Student: The site on this bacterial flavodoxin-like domain-containing protein mixes acidic side chains with a hydrophobic patch and polar loops. How does a binder cover such a surface without stranding charges away from water? Here is an 81-residue minibinder to start from.

Target: MSNQSIKIIYASTSGNVEVVCDTVAEFLKEKGIESELFRSEQTSIDLIRENSLFLFATSTWENGTLNPFYMKLYKEMNELDLTGKRAGFIGLGDIRYEPVLFCAGLDVLKKRFTEKGGEEIHVNLKLNGDPYEFLDTVVKIWVDNFIKVLNKENDSKK

Starting binder: MTKEEKEKAKKVIEKTRKELAKKGLEINYARVRTVLDGNEKVKAVKFIIRRKDAPDDSPNSNVALITFRLNGKEISRRPLY

This is the structural model for those sequences.
């Protein structure tokens, strides 16, 4: 049933993405779902190659670009076939500085993942600005719904 | 968390707030998390620290992520930008 640990791979410049991911992991654990957190810049591509269920989290960088901390993994994913891998996506942005390209860095990462055969399995979580007031509300609800999506997929495989 | 752990966390937060005020800094986020200190899982207060004088429209006011055990021992400190 929940026989896969979710690998949460994140790029966090201001600490805000890390805080969101900490919170996601705690809510998953409250529901009996194991997860493990990895900083993208310290993560081997083998983690992605050897596992099947992920949460990718990042903030958007200058001019709507991918956070540089994710660049190594992003480039290495181009060498993979990600068929059979599933992921949820978490983005932080600031609409004051990215009004047209809000969370576009996440979209860059998601596009590569799906182009290489990976499956996006839930609506993206996109937060504007400091996430602190949303942790026990928006983030919690998002995680609850993510779990429902996972349970539905597991049931449909029966 | 036990009542004792909550009281220890409150003391760590208050001491940290006072120390930061001396430096023109403030707590932007504080929450108790289970973290690793070496090989040991411990409860600790995880802080994101910001500059008090940063404009509200500043793109990034956070300057550090700091983690203290509930007994006040610093586990880690990481600059942010």
């Amino acid at each position: 049933m929940s026989n896969q640990s979710i690998k949460i791979i994140y790029a966090s410049t201001s600490g805000n993405v890390e805080v969101v991911c900490d919170t996601v992991a705690e809510f998953l654990k409250e529901k009996g779902i194991e997860s493990e957190l990895f900083r993208s810049e310290q993560t081997s591509i083998d983690l992605i190659r050897e596992n099947s269920l992920f949460l990718f989290a990042t903030s958007t960088w200058e001019n709507g670009t991918l956070n540089p901390f994710y660049m190594k993994l992003y480039k290495e994913m181009n060498e993979l076939d990600l068929t059979g891998k599933r992921a949820g996506f978490i983005g932080l942005g600031d609409i004051r500085y990215e009004p047209v390209l809000f969370c576009a860095g996440l979209d860059v990462l998601k596009k590569r993942f799906t182009e290489k055969g990976g499956e996006e399995i839930h609506v993206n979580l996109k937060l504007n600005g400091d996430p602190y007031e949303f942790l026990d509300t928006v983030v919690k609800i998002w995680v609850d719904n993510f779990i429902k999506v996972l349970n539905k997929e597991n049931d449909s495989k029966k | 968390m036990t009542k004792e752990e909550k009281e220890k966390a409150k003391k760590v937060i208050e001491k940290t707030r006072k120390e930061l005020a001396k430096k023109g800094l403030e707590i932007n986020y504080a929450r108790v998390r289970t973290v690793l200190d070496g090989n040991e899982k411990v409860k600790a207060v995880k802080f994101i620290i910001r500059r008090k004088d940063a404009p509200d429209d500043s793109p990034n006011s956070n300057v550090a992520l700091i983690t203290f055990r509930l007994n006040g021992k610093e586990i880690s400190r990481r600059p942010l930008y």

Tutor: The binder lays its strands against the target's helices, which present Glu18, Asp22 and Glu26 along with the less polar Val19, Tyr132 and Leu135. All structures and outcomes here are computed, not measured, and may be mistaken.

Student: Is p.Tyr29Glu/p.Lys46Arg/p.Asp57Met in the binder an upgrade?

Tutor: No, a predicted downgrade. Binder Tyr29 originally covers target Val19, Tyr132 and Leu135, Lys46 pairs with target Glu18 and Asp22, and Asp57 makes a backbone hydrogen bond to target Tyr97. The variant cannot be placed reliably. Burying glutamate in the hydrophobic patch is a plausible cause.

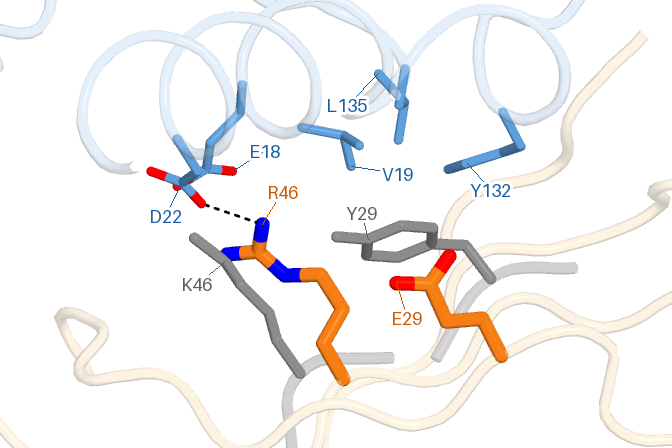
Substitutions p.Lys46Arg/p.Tyr29Glu near target Glu18, Val19, Asp22 and Tyr132, with old side chains gray, new ones orange and target residues blue. These views use one predicted model apiece and draw its polar contacts as dashes; only those that persist from model to model count as bonds in the text.

Student: Were the binder to carry p.Tyr29Leu/p.Leu65Tyr/p.Arg78Gln, how would it fare?

Tutor: Likely worse than the starting design, which remains the current lead. Its position is uncertain, but it gives up the ring at binder position 29 and Arg78's salt bridge to target Glu18, while enlarging Leu65, which rests against that glutamate. Any of these could contribute.

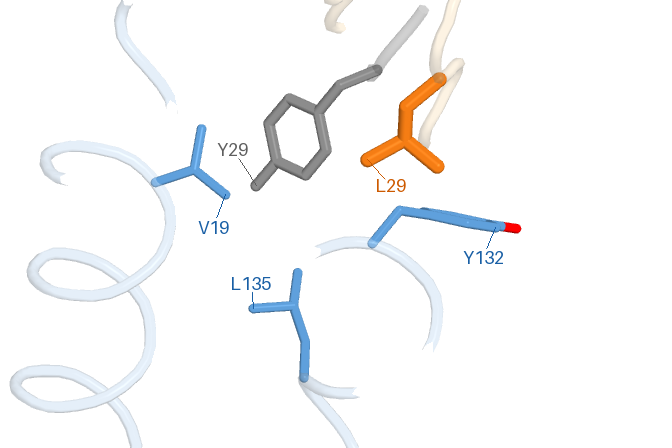
Substitution p.Tyr29Leu beside target Val19, Tyr132 and Leu135.

Student: What verdict would you give p.Arg31Tyr/p.Pro59Tyr?

Tutor: Favourable; predicted binding goes up, and this becomes the current lead. Binder position 31 trades a salt bridge with target Asp136 for a ring that lies against target Val19 and Asp22 and hydrogen-bonds to the latter. Binder Tyr59 keeps proline's contact with target Tyr97 and adds a backbone hydrogen bond. Together they apparently outweigh losing binder Arg33's salt bridge to target Glu26.

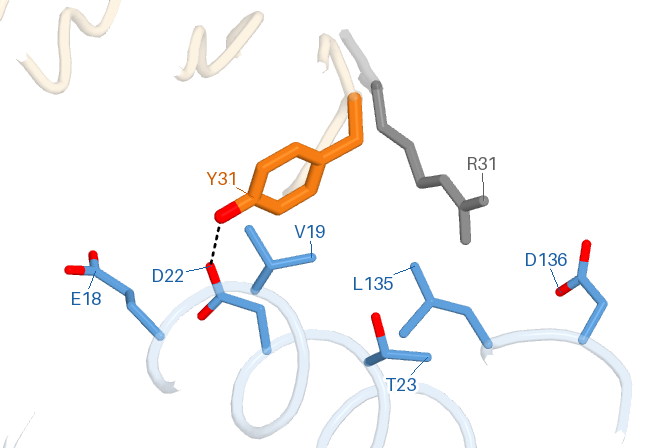
Substitution p.Arg31Tyr near target Val19, Asp22 and Asp136.

Student: Would p.Asn28Lys/p.Tyr29Phe/p.Tyr81Arg make a stronger or weaker candidate?

Tutor: Stronger, the prediction suggests, so all three carry forward. Binder Lys28 still leans on target Tyr132, replacing asparagine's hydrogen bond there with a salt bridge to target Asp130. Phe29 covers the same patch without a hydroxyl, and binder Thr34 gains hydrogen bonds to target Glu26. Backbone bonds from binder positions 81 and 57 to target Thr13 and Tyr97 disappear.

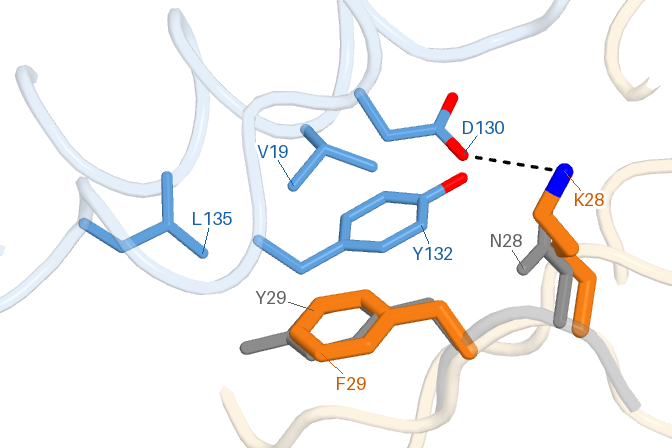
Substitutions p.Tyr29Phe/p.Asn28Lys beside target Val19, Asp130, Tyr132 and Leu135.

Student: Is p.Lys23Glu likely to gain or lose affinity?

Tutor: Likely neither; predicted affinity holds, and the current lead stays. Neither residue at this position in the binder's helix keeps contact with the target. A salt bridge appears between binder Lys41 and target Glu34, without evident benefit.

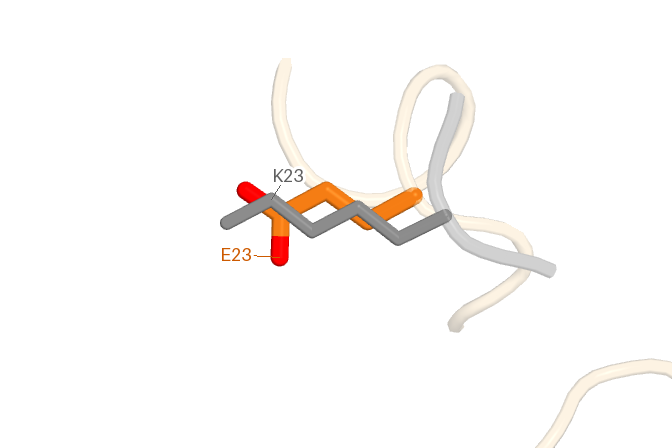
Substitution p.Lys23Glu, with no target residue close enough to draw.

Student: Claim: p.Phe29Leu/p.Tyr59Leu/p.Leu65Lys binds better than the current lead. Agree or disagree?

Tutor: Disagree; it is predicted to bind far worse, with no dependable placement. It removes the binder's ring from the hydrophobic patch, along with Tyr59, which by now touches target Ser14 and hydrogen-bonds to Asp94. Lysine at binder position 65 might seem suited to target Glu18, but does not rescue this combination.

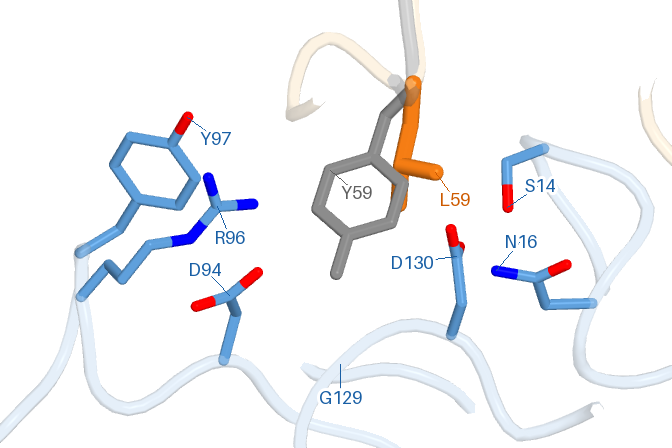
Substitution p.Tyr59Leu, laid onto the earlier design's pose, near target Ser14, Asp94 and Tyr97.

Student: Is p.Leu36Lys/p.Tyr59Pro/p.Ser61Thr an upgrade?

Tutor: Yes, a predicted upgrade, and the new current lead. Binder Lys36 reaches target Glu36 for a salt bridge where leucine had no lasting contact. The restored Pro59 only grazes the target's loops, losing the hydrogen bond to Asp94, and binder position 61 stays out of contact. The new charge pair may explain the gain, and Tyr59 appears dispensable.

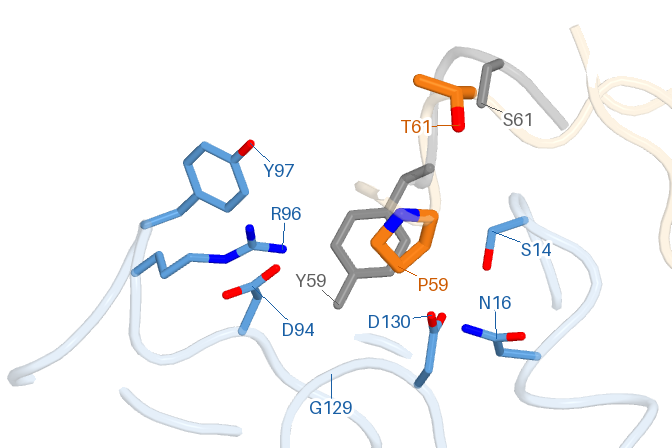
Substitutions p.Tyr59Pro/p.Ser61Thr near target Ser14, Asp94, Arg96 and Asp130.

Student: How would a binder carrying p.Lys43Leu/p.Arg81Leu fare?

Tutor: Likely far worse than the current lead, and the binder shifts on the target. Its Lys43 only brushes target Glu26, while Arg81 and both leucines have no persistent contacts, so contacts explain little. Losing two positive charges may weaken longer-range attraction to this acidic surface.

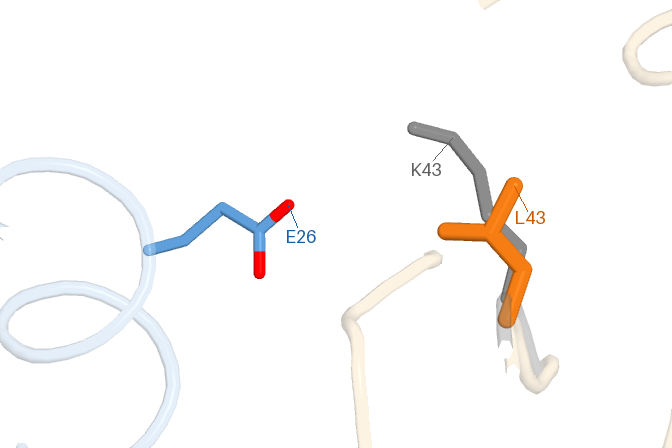
Substitution p.Lys43Leu near target Glu26.

Student: What is your verdict on p.Lys43Arg/p.Arg78Leu/p.Leu80Trp?

Tutor: Unfavourable; predicted binding goes down. Binder Arg43 gains a salt bridge to target Glu26, and Trp80 keeps leucine's contacts with target Ser14 and Gly15 while hydrogen-bonding to the Ser14 backbone. However, binder Thr34 loses a hydrogen bond to Glu26, and Leu78 cannot pair with target Glu18. That pairing may be worth arginine's uncomfortable closeness to target Arg39.

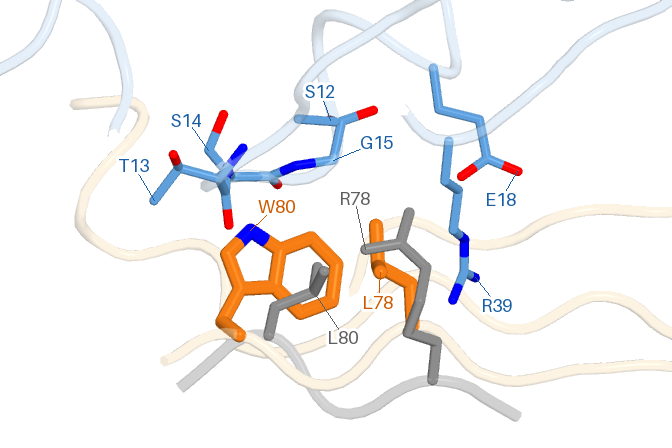
Substitutions p.Arg78Leu/p.Leu80Trp beside target Ser14, Gly15, Glu18 and Arg39.

Student: Would p.Phe29Tyr/p.Asp57Gly be a stronger or weaker candidate?

Tutor: Weaker, by prediction. Binder Tyr29 touches the same hydrophobic residues as phenylalanine, and Gly57 makes a backbone hydrogen bond to target Tyr97 where aspartate merely skimmed Arg96 and Asp130. Binder Thr34 loses its hydrogen bonds to target Glu26, which may be the greater cost.

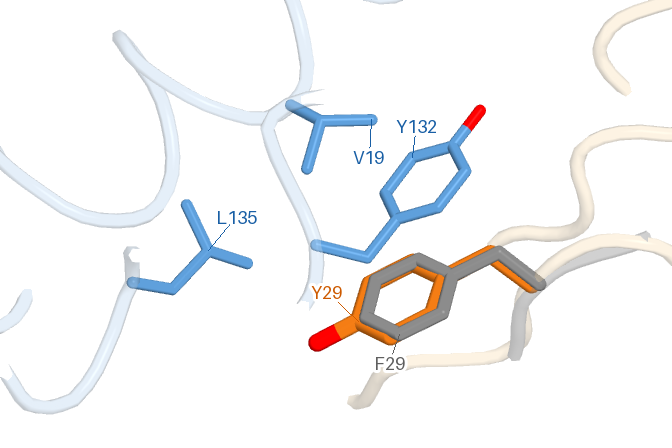
Substitution p.Phe29Tyr beside target Val19, Tyr132 and Leu135.

Student: Assess whether p.Phe29Glu/p.Lys43Leu gains or loses affinity.

Tutor: It is expected to lose a great deal, and no trustworthy pose emerges. A carboxylate replaces the binder's ring against target Val19, Tyr132 and Leu135, probably a poor match. The lysine near target Glu26 also goes, and that substitution has already appeared in a large predicted loss.

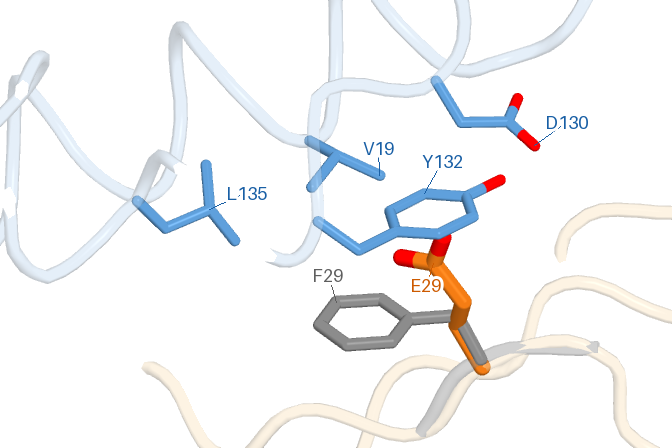
Substitution p.Phe29Glu, laid onto the earlier design's pose, near target Val19, Tyr132 and Leu135.

Student: Claim: p.Arg33Glu/p.Lys41Gln is a better binder. Do you agree?

Tutor: No; predicted binding is far worse, and its placement is unresolved. Binder Arg33 lies along target Asp22, Thr23 and Glu26, hydrogen-bonding to Thr23. Glutamate would probably be repelled by those acids. Glutamine also cannot keep the salt bridge that binder Lys41 makes with target Glu34 in the current lead.

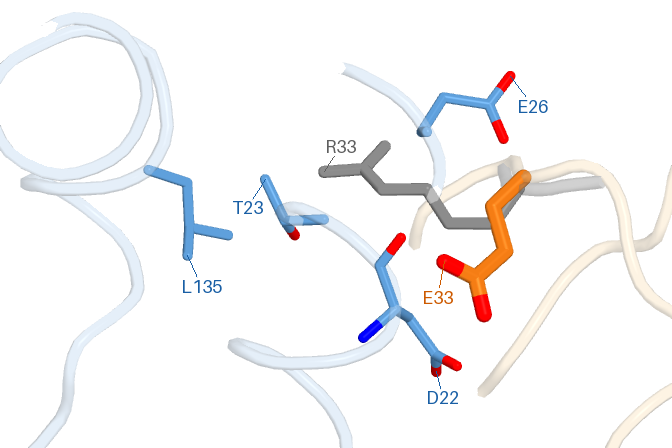
Substitution p.Arg33Glu, laid onto the earlier design's pose, near target Asp22, Thr23 and Glu26.

Student: Is p.Phe29Tyr/p.Thr34Lys an upgrade?

Tutor: No, a predicted downgrade. The binder's ring again keeps its contacts, but Lys34 finds no stable partner, whereas Thr34 hydrogen-bonds to target Glu26 and Lys29. A short hydroxyl side chain may fit here better than a long charged one, though the tyrosine could share the blame.

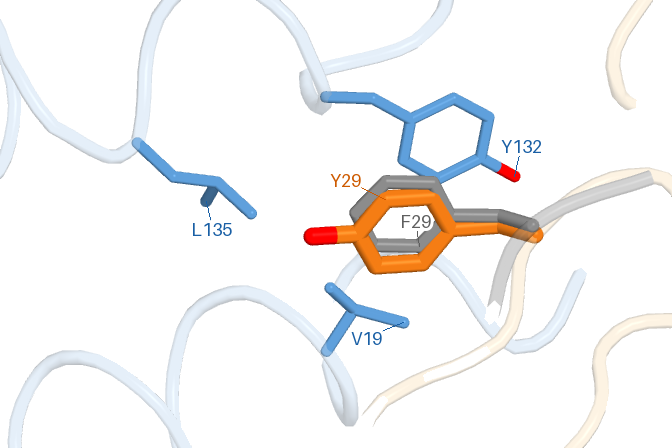
Substitution p.Phe29Tyr against target Val19, Tyr132 and Leu135.

Student: Were the binder to carry p.Asp57Arg/p.Ala64Leu, how would it compare?

Tutor: Likely better than the current lead, which it replaces. Binder Arg57, like the aspartate, only skims target Asp130, and position 64 has no sustained contact either way. The contacts do not explain the gain, although swapping an acid for a base may suit the target's charge.

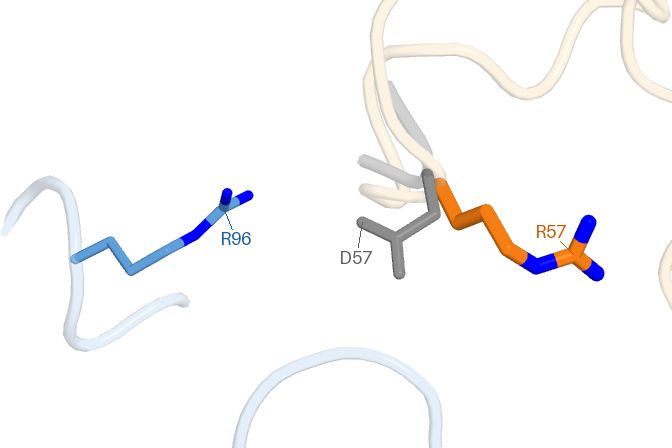
Substitution p.Asp57Arg near target Arg96.

Student: What verdict does p.Phe29Leu/p.Lys36Gln get?

Tutor: Very unfavourable; predicted binding drops sharply. Binder Leu29 still touches target Val19 and Tyr132 but no longer reaches Leu135, and Gln36 loses the salt bridge to target Glu36. Poorer hydrophobic coverage and the missing charge pair may both matter.

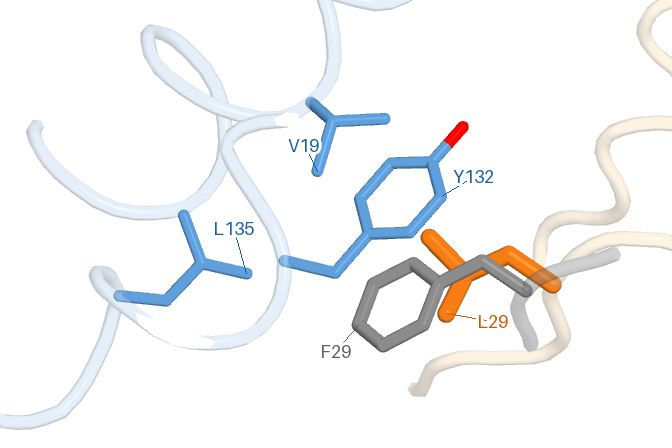
Substitution p.Phe29Leu near target Val19, Tyr132 and Leu135.

Student: Would p.Tyr31Lys/p.Ile48Asn/p.Pro59Ala be stronger or weaker?

Tutor: Much weaker, it seems from the prediction, with no settled pose. Binder Tyr31 and Ile48 both cover target Val19, with Ile48 also against Gly15, while Pro59 makes only glancing contacts. Surrounding that valine with lysine and asparagine plausibly spoils the hydrophobic seal.

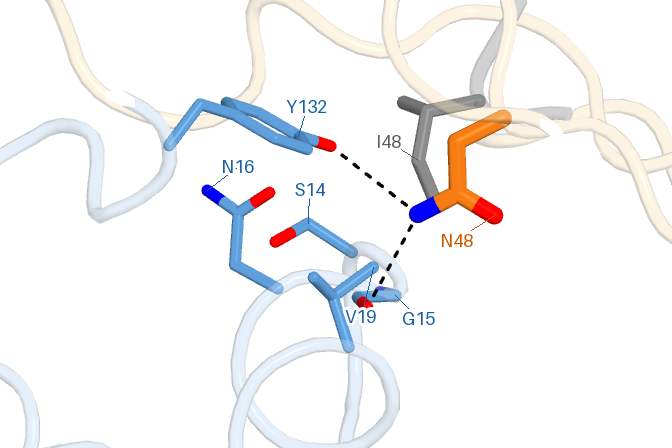
Substitution p.Ile48Asn near target Gly15, Val19 and Tyr132.

Student: Is p.Arg33Thr likely to gain or lose affinity?

Tutor: Likely to gain, by prediction, so it carries forward. Binder Thr33 keeps the contact with target Asp22 and hydrogen-bonds to Glu26, where arginine bonded to Thr23. As a lone substitution, it earns the credit. This position evidently needs no positive charge, and threonine, which favors strands, may present its hydroxyl at less cost in flexibility.

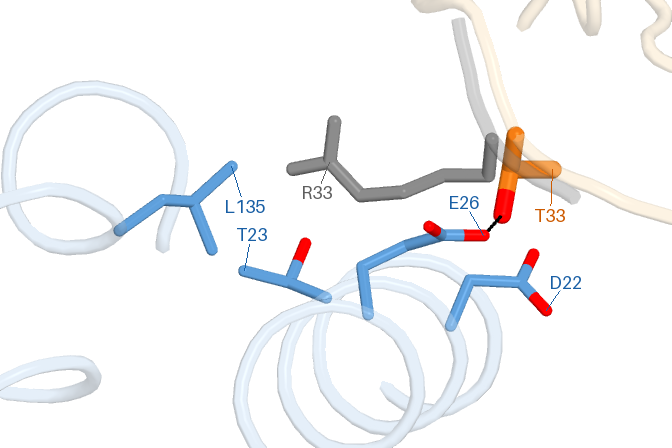
Substitution p.Arg33Thr beside target Asp22, Thr23 and Glu26.

Student: Which design is best overall?

Tutor: That last variant, predicted to bind far better than the start, with a confidently modelled interface. Relative to the start it carries p.Asn28Lys/p.Tyr29Phe/p.Arg31Tyr/p.Arg33Thr/p.Leu36Lys/p.Asp57Arg/p.Ser61Thr/p.Ala64Leu/p.Tyr81Arg.

Final binder: MTKEEKEKAKKVIEKTRKELAKKGLEIKFAYVTTVKDGNEKVKAVKFIIRRKDAPDRSPNTNVLLITFRLNGKEISRRPLR

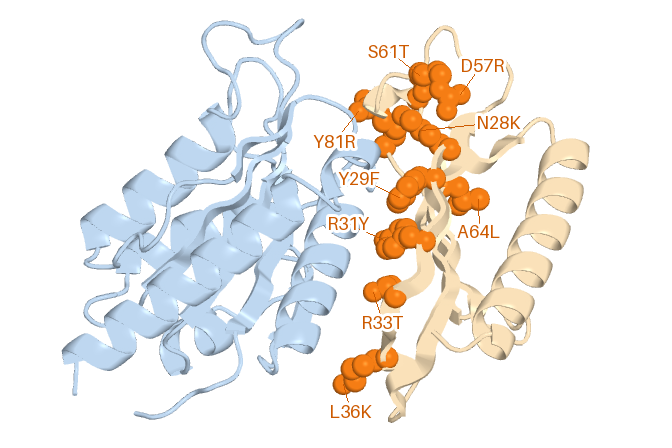
The final complex, with the target pale blue, the binder pale orange and side chains that differ from the start as orange spheres.

Student: So what does this target want from a binder?

Tutor: The predictions favor a hydrophobic centre with polar partners around it. Binder Phe29 spans target Val19, Tyr132 and Leu135, while Tyr31 and Ile48 close around Val19, and Leu65 and Leu80 rest against target Glu18 and the Ser14 loop. Positive binder residues meet the target's acids: Lys28 with Asp130, Lys46 with Glu18 and Asp22, and Arg78 with Glu18. Hydroxyls suit binder positions 31, 33 and 34, bonding to target Asp22 and Glu26.

The predictions disfavor glutamate or leucine at binder position 29, polar replacements around target Val19, an acid at binder position 33, and stripping positive charge from the rim, as at binder positions 36, 43 and 78. Most substitutions came in groups, so these preferences are inferences, and only threonine at position 33 shows a predicted benefit by itself.